Substitutions in a minibinder against a bacterial HicB-like antitoxin

The target was a bacterial protein containing a HicB-like antitoxin domain.

Target sequence: MDIYYAIFSPDDDGWSVRFPDALSVNTCGETVEKSLEMAVDALSAIMVLGRKGREYEAPRPYVEIRKEAKQGELIFPVLPSEKAMDEYRPKKRINVMIPVDLLERVNEYVKTQEGLDRSRFICGAVERVLG

Starting minibinder: RIITQYYFFKVRGRKYILLGFESEDPSKPLFSIYDVKERRKVKDKADLKELEKFNKRKGWMKKNDTVQ

Predicted starting complex, target first:
Amino acid sequence: MDIYYAIFSPDDDGWSVRFPDALSVNTCGETVEKSLEMAVDALSAIMVLGRKGREYEAPRPYVEIRKEAKQGELIFPVLPSEKAMDEYRPKKRINVMIPVDLLERVNEYVKTQEGLDRSRFICGAVERVLG
Amino acid sequence: RIITQYYFFKVRGRKYILLGFESEDPSKPLFSIYDVKERRKVKDKADLKELEKFNKRKGWMKKNDTVQ
């Protein structure tokens, strides 16, 4: 995954966020920290929902992006998050038969793992096999 | 209908996407609001006036002009 530079522009309520290399993407935040969280989420979303050459382009380096920042604007490197990208992946609901004792083991295991649910666990196991 | 803009925002911790659509009249854009968690549109193909009314009823967006 490649770094995209975001430009944070000050406004009355905090910061507006744009990506020069993904002009379809917009977000905002009340603080720099919240704006960065929103920037990671928005970039992650467009990497899944969009297409290269349409919603976003290949990222340019900092020395090119800084030329597009105005006085008072901030520039931050943003990397997509695998967790956020997974939240935006298209999903379908399916029906499968799973032995009850196996399902109970899965349910107990995911309870012990922060940020894990049954669907993510199953998808992770399938990906490990299919590569 | 082609989505040309994505505005990512939160209301009370809940994630939404405001989707901007290409229209034949660029001065009159259409918008939809997508609930990320529920994976469905909560408002579909609204103009700015409809969106403003929707926002006032819900008390949703205060941040300058991702919706208003």

All structures and outcomes here came from computed predictions, and no affinity was measured.

1. Q5H/F8M made a far poorer predicted binder than the starting design. On the binder's first strand, F8 had nestled among target V25, A42, A45 and Y88, while Q5 had touched target S24 and hydrogen-bonded to N26. The variant could not be placed reliably. Flexible methionine may fill that hydrophobic site less well than a flat ring, but Q5H could share the blame.

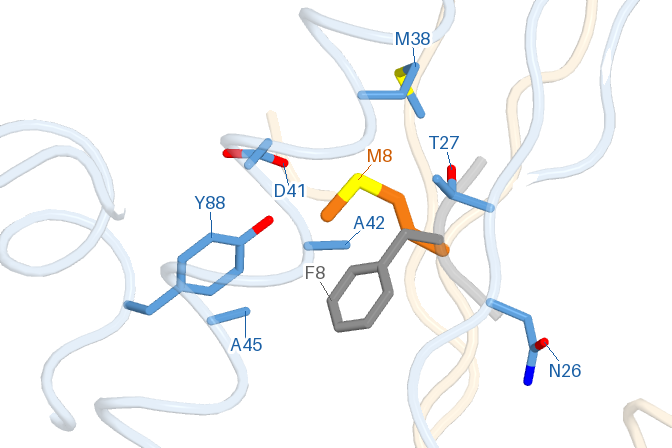
F8M near target V25's neighbour N26 and target A42, A45 and Y88, with the old side chain gray, the new one orange and target residues blue. Each close-up shows one of several predicted models, with close polar atoms joined by dashes; the description keeps to bonds found in a majority of the models.

2. R12K/F21Y was predicted to be helpful, and this became the best design so far. Neither binder position, one in a loop and one on the second strand, made a consistent target contact before or after, so the contacts did not explain the gain.

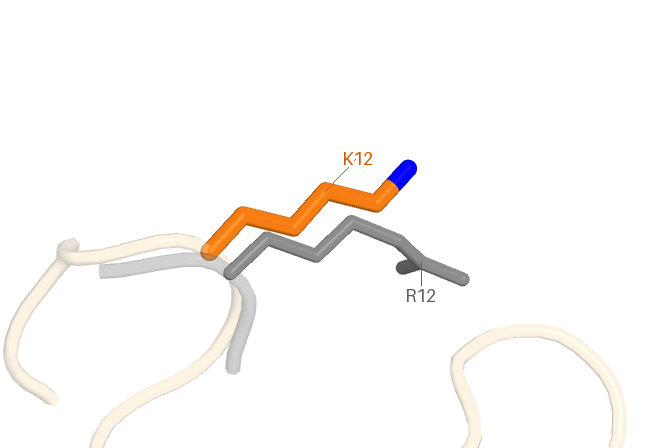
R12K, with no target residue near enough to draw.

3. K10L/K15R/V36I was predicted to be very harmful and was dropped. Binder K10 had rested against target M38, binder K15 had formed salt bridges with target D41 and E87, and binder V36 had touched target Y88. Although two substitutions were conservative, no dependable binding mode emerged, and the cause remained unclear.

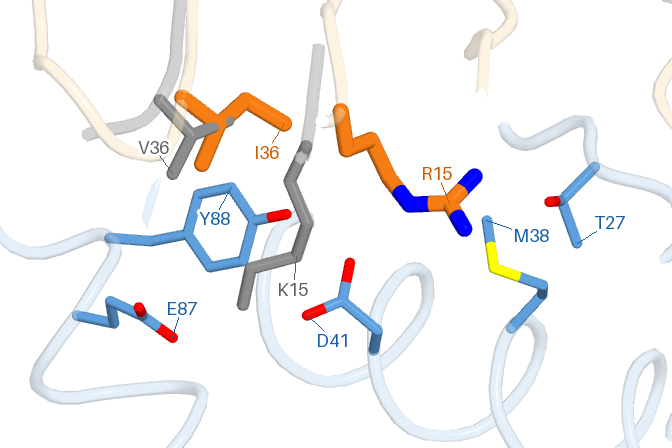
K15R and V36I near target D41, E87 and Y88.

4. R39Q/T66L was predicted to be harmless but no real help, and was not kept. On the binder's fourth strand, R39 had hydrogen-bonded to the backbone of target E87 and R89 while lying near the like-charged K91. Glutamine instead met target P90 and bonded to the K91 backbone, perhaps trading the old bonds for less repulsion. Binder position 66 made no lasting contact either way.

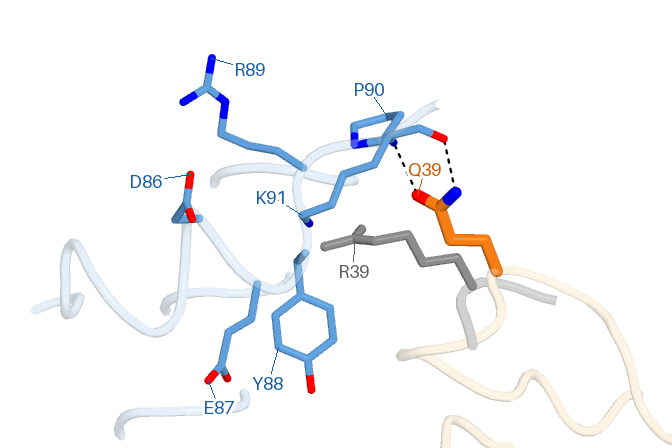
R39Q beside target E87, R89, P90 and K91.

5. Q5M/K63R gave a poorer predicted binder and was discarded. Methionine only grazed target S24 and N26, and it lacks the amide with which glutamine can hydrogen-bond to N26. In the binder's second helix, arginine lost the contact that K63 had made with target C28. Either loss could have mattered.

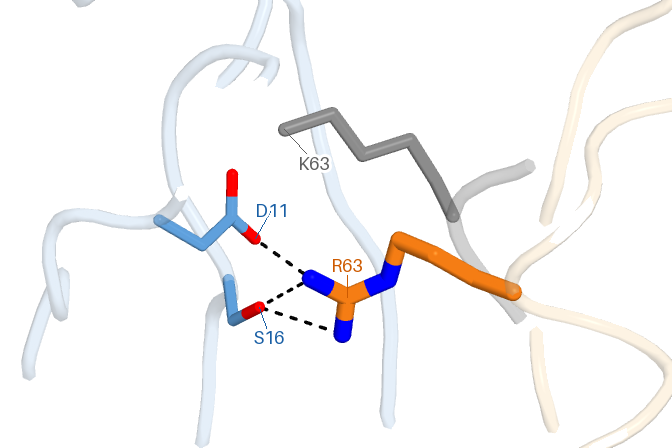
K63R with target D11 and S16.

6. G20A/R39Q/K63L produced a better predicted binder, which became the best design so far. Binder Q39 hydrogen-bonded to the backbone of target R89 and K91 and lay against P90 and K91, plausibly suiting this basic loop better than a positive charge did. Binder A20 and L63 had no consistent target partner, but binder K58 and W60 now reached target C28, and K58 gained a salt bridge with target D11. Since R39Q had brought no gain alongside T66L, the other substitutions may have contributed indirectly.

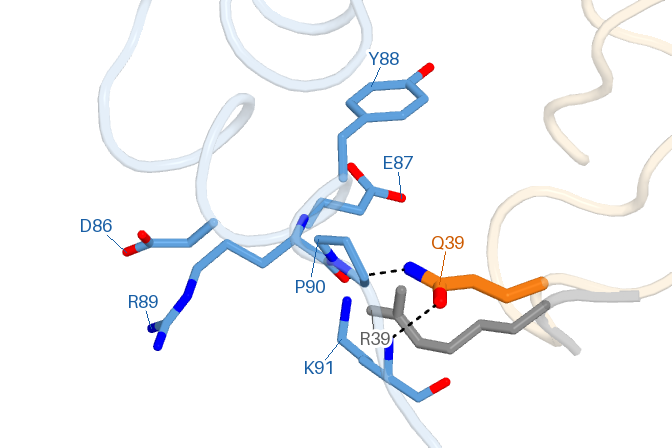
R39Q alongside target R89, P90 and K91.

7. Y6T/F9W was predicted to do great harm and was rejected. Binder Y6 had paired through its backbone with target S24 and N26 and leaned on I46 and E55, whereas binder F9 had only brushed target M38. The variant found no trustworthy placement. Threonine can make the same backbone bonds, so the lost ring or the added bulk of tryptophan seemed likelier causes.

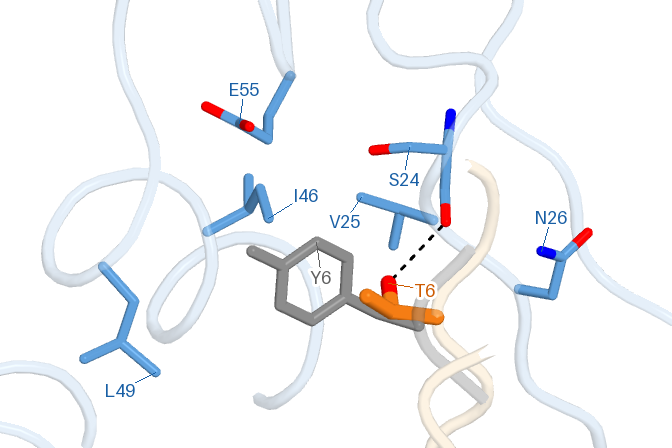
Y6T among target S24, N26, I46 and E55.

8. K15R/I17Y/E38H left predicted binding about the same and was not carried forward. On the binder's second strand, R15 preserved the salt bridges with target D41 and E87, and Y17 reached target L49 as well as Y88. Histidine gave up the salt bridge and backbone hydrogen bond between binder E38 and target R93. Gains and losses may have cancelled.

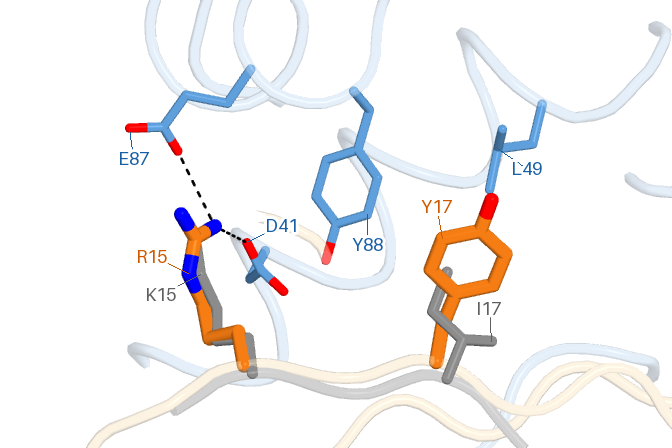
K15R and I17Y facing target D41, L49, E87 and Y88.

9. With K10W/K15I, the design was a much poorer predicted binder, and the pair was dropped. Binder K10 had contacted target M38 and binder K15 had paired with target D41 and E87, but the variant's position was uncertain. Isoleucine cannot complement those acids, and tryptophan may have crowded the target helix.

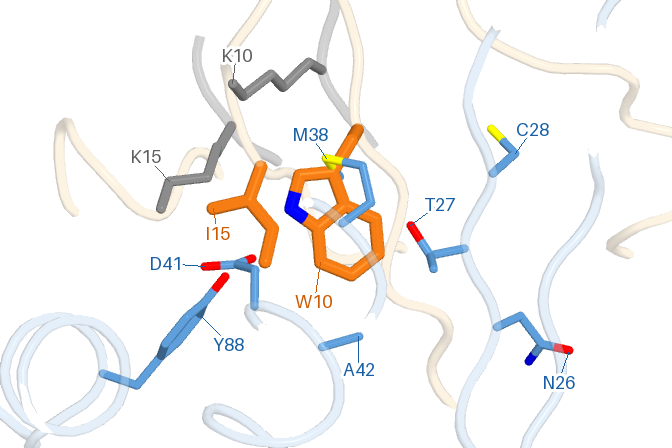
K10W and K15I near target M38 and D41.

10. F8M/E38Y was predicted to be strongly harmful and was set aside. It removed both the binder's ring from the hydrophobic site and its negative charge opposite target R93, leaving no reliable model of the complex. Loss of E38 had been tolerated in round 8, which pointed toward F8M, though tyrosine could have carried its own cost.

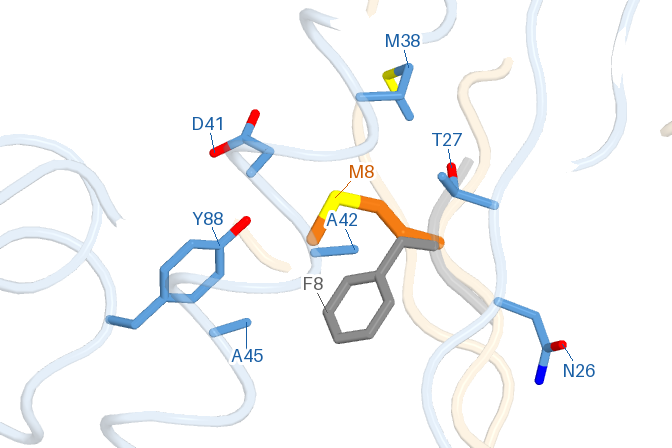
F8M surrounded by target T27, A42, A45 and Y88.

11. K10E/K15H/K58R was predicted to be neutral, so the best design so far stood. Binder E10 kept the contact with target M38 and added a salt bridge to K34. Binder H15 lost the bridges to target D41 and E87 and touched M38 instead. Binder R58 retained target D11 and C28 as partners and added D13. The K15 bridges thus appeared dispensable, at least with new contacts to compensate.

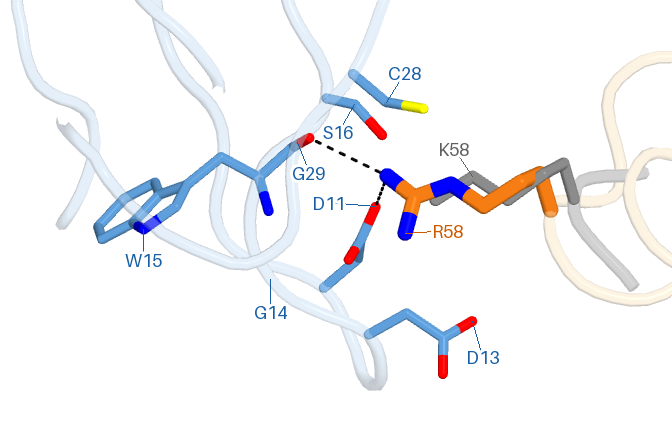
K58R next to target D11, D13 and C28.

12. I2Y/F8K/K15N yielded a far poorer predicted binder and was abandoned. Binder I2 had only skimmed target R54, whereas binder F8 had filled the hydrophobic site and K15 had engaged the nearby acids. No convincing complex was modelled. Burying a lysine beside target V25, A42 and A45 was probably costly, although that effect was not isolated.

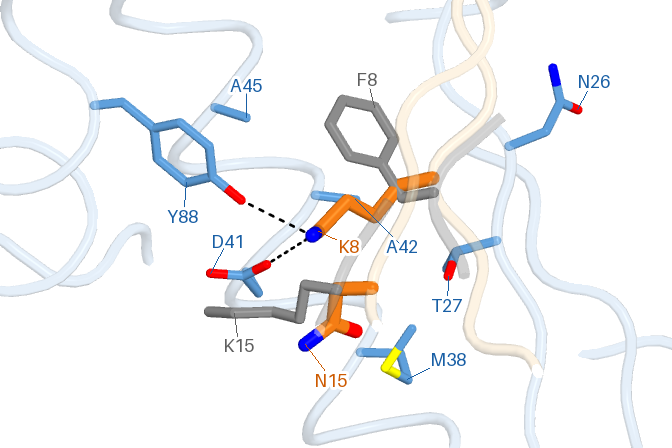
F8K and K15N near target D41, A42, A45 and Y88.

13. T4L/Q5N was predicted to be harmful and was not retained. Binder position 4 stayed in marginal contact with target S24. Asparagine, a methylene shorter than glutamine, kept the hydrogen bond to target N26 but no longer lay against S24, suggesting that reach mattered. Binder K58 and W60 also lost their contacts in the target's D11 and C28 region.

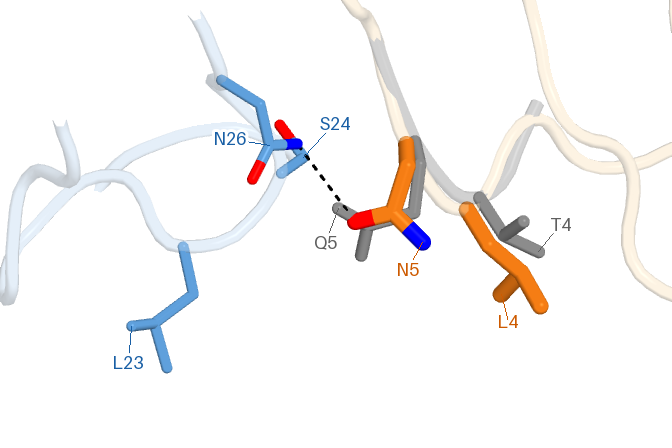
T4L and Q5N beside target L23, S24 and N26.

14. F8E/F54R made a much poorer predicted binder and was rejected. F54, in the binder's first helix, had made only glancing contact with target C28, while binder F8 had been central to the interface. The variant could not be positioned with confidence. A carboxylate in a hydrophobic site was the likelier problem, but arginine might also have disturbed the binder's fold.

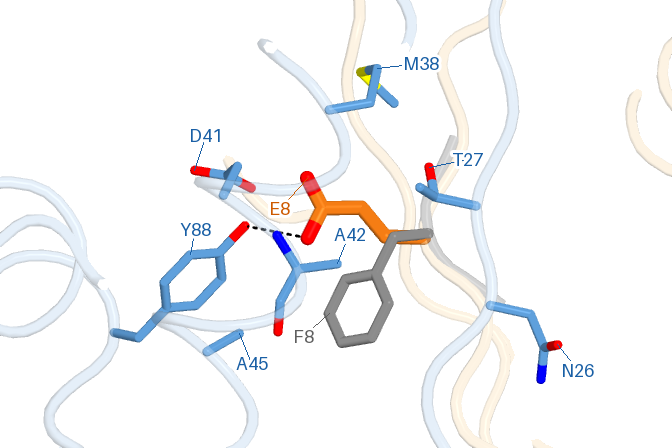
F8E among target T27, A42, A45 and Y88.

15. N55S/T66L was predicted to be helpful, giving a new best design so far. Both positions lay in binder helices: position 55 had no consistent target contact before or after, and L66 came just within reach of target C28. Binder K15 gained close contact with target D41, yet binder K58 and W60 lost the contacts acquired in round 6. These shifts did not clearly explain the improvement.

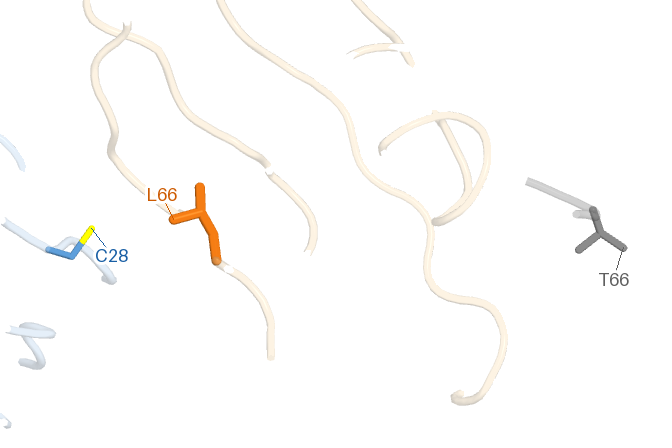
T66L near target C28.

16. Y7L/E38N was predicted to be very harmful and was dropped. On the binder's first strand, leucine still touched target N26, as tyrosine had. Binder N38 lost the salt bridge to target R93, and neighbouring Q39 lost its hydrogen bond to the target R89 backbone. A looser hold on that loop may have contributed, but round 8 had tolerated losing the bridge, so the missing ring may also have mattered.

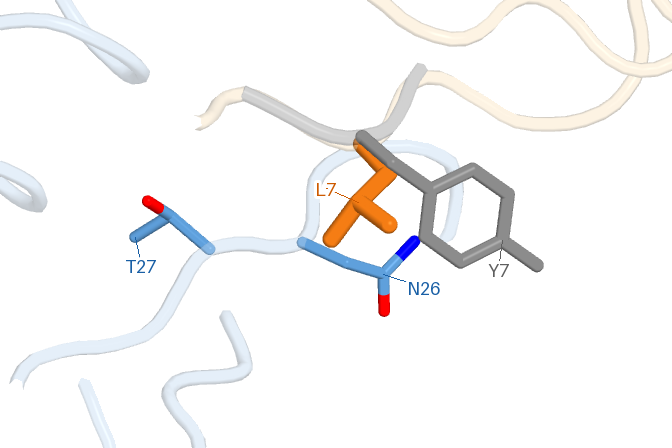
Y7L beside target N26 and T27.

The overall best design came from round 15 and carried R12K/G20A/F21Y/R39Q/N55S/K63L/T66L. It was a far better predicted binder than the start, with a confidently modelled interface.

Final sequence: RIITQYYFFKVKGRKYILLAYESEDPSKPLFSIYDVKEQRKVKDKADLKELEKFSKRKGWMKLNDLVQ

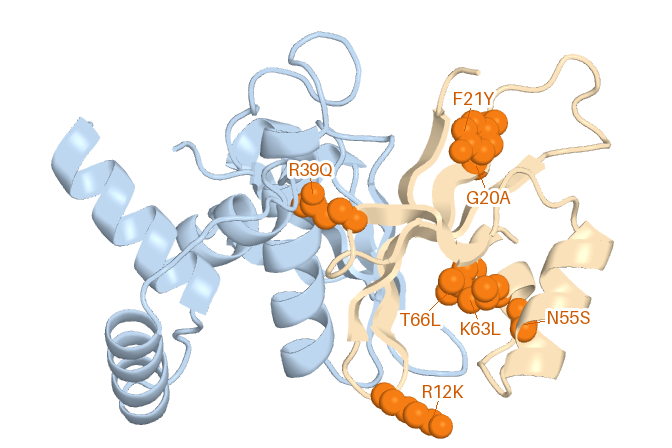
The whole final complex, with the target pale blue, the binder pale orange and side chains that differ from the start as orange spheres.

The predictions favored a binder whose first strand paired with the target backbone at S24 and N26. On that strand they favored glutamine at position 5 for its reach and amide, tyrosines at 6 and 7, and especially phenylalanine at 8, set among target V25, A42, A45 and Y88. Every variant with methionine or a charge at position 8 fared far worse, though each carried other substitutions.

Around that core, the favored binder had a long charged side chain at position 10 against target M38, a positive one at 15 facing target D41 and E87, and valine at 36 against target Y88. Arginine or histidine at 15 was tolerated in some combinations, whereas variants with leucine or tryptophan at 10 did badly. Opposite the target's basic loop from R89 to R93, the predictions leaned toward an acid at binder position 38 and a neutral hydrogen-bonding side chain at 39. Overall, they favored leaving the first strand intact and exploring the interface rim and positions beyond it.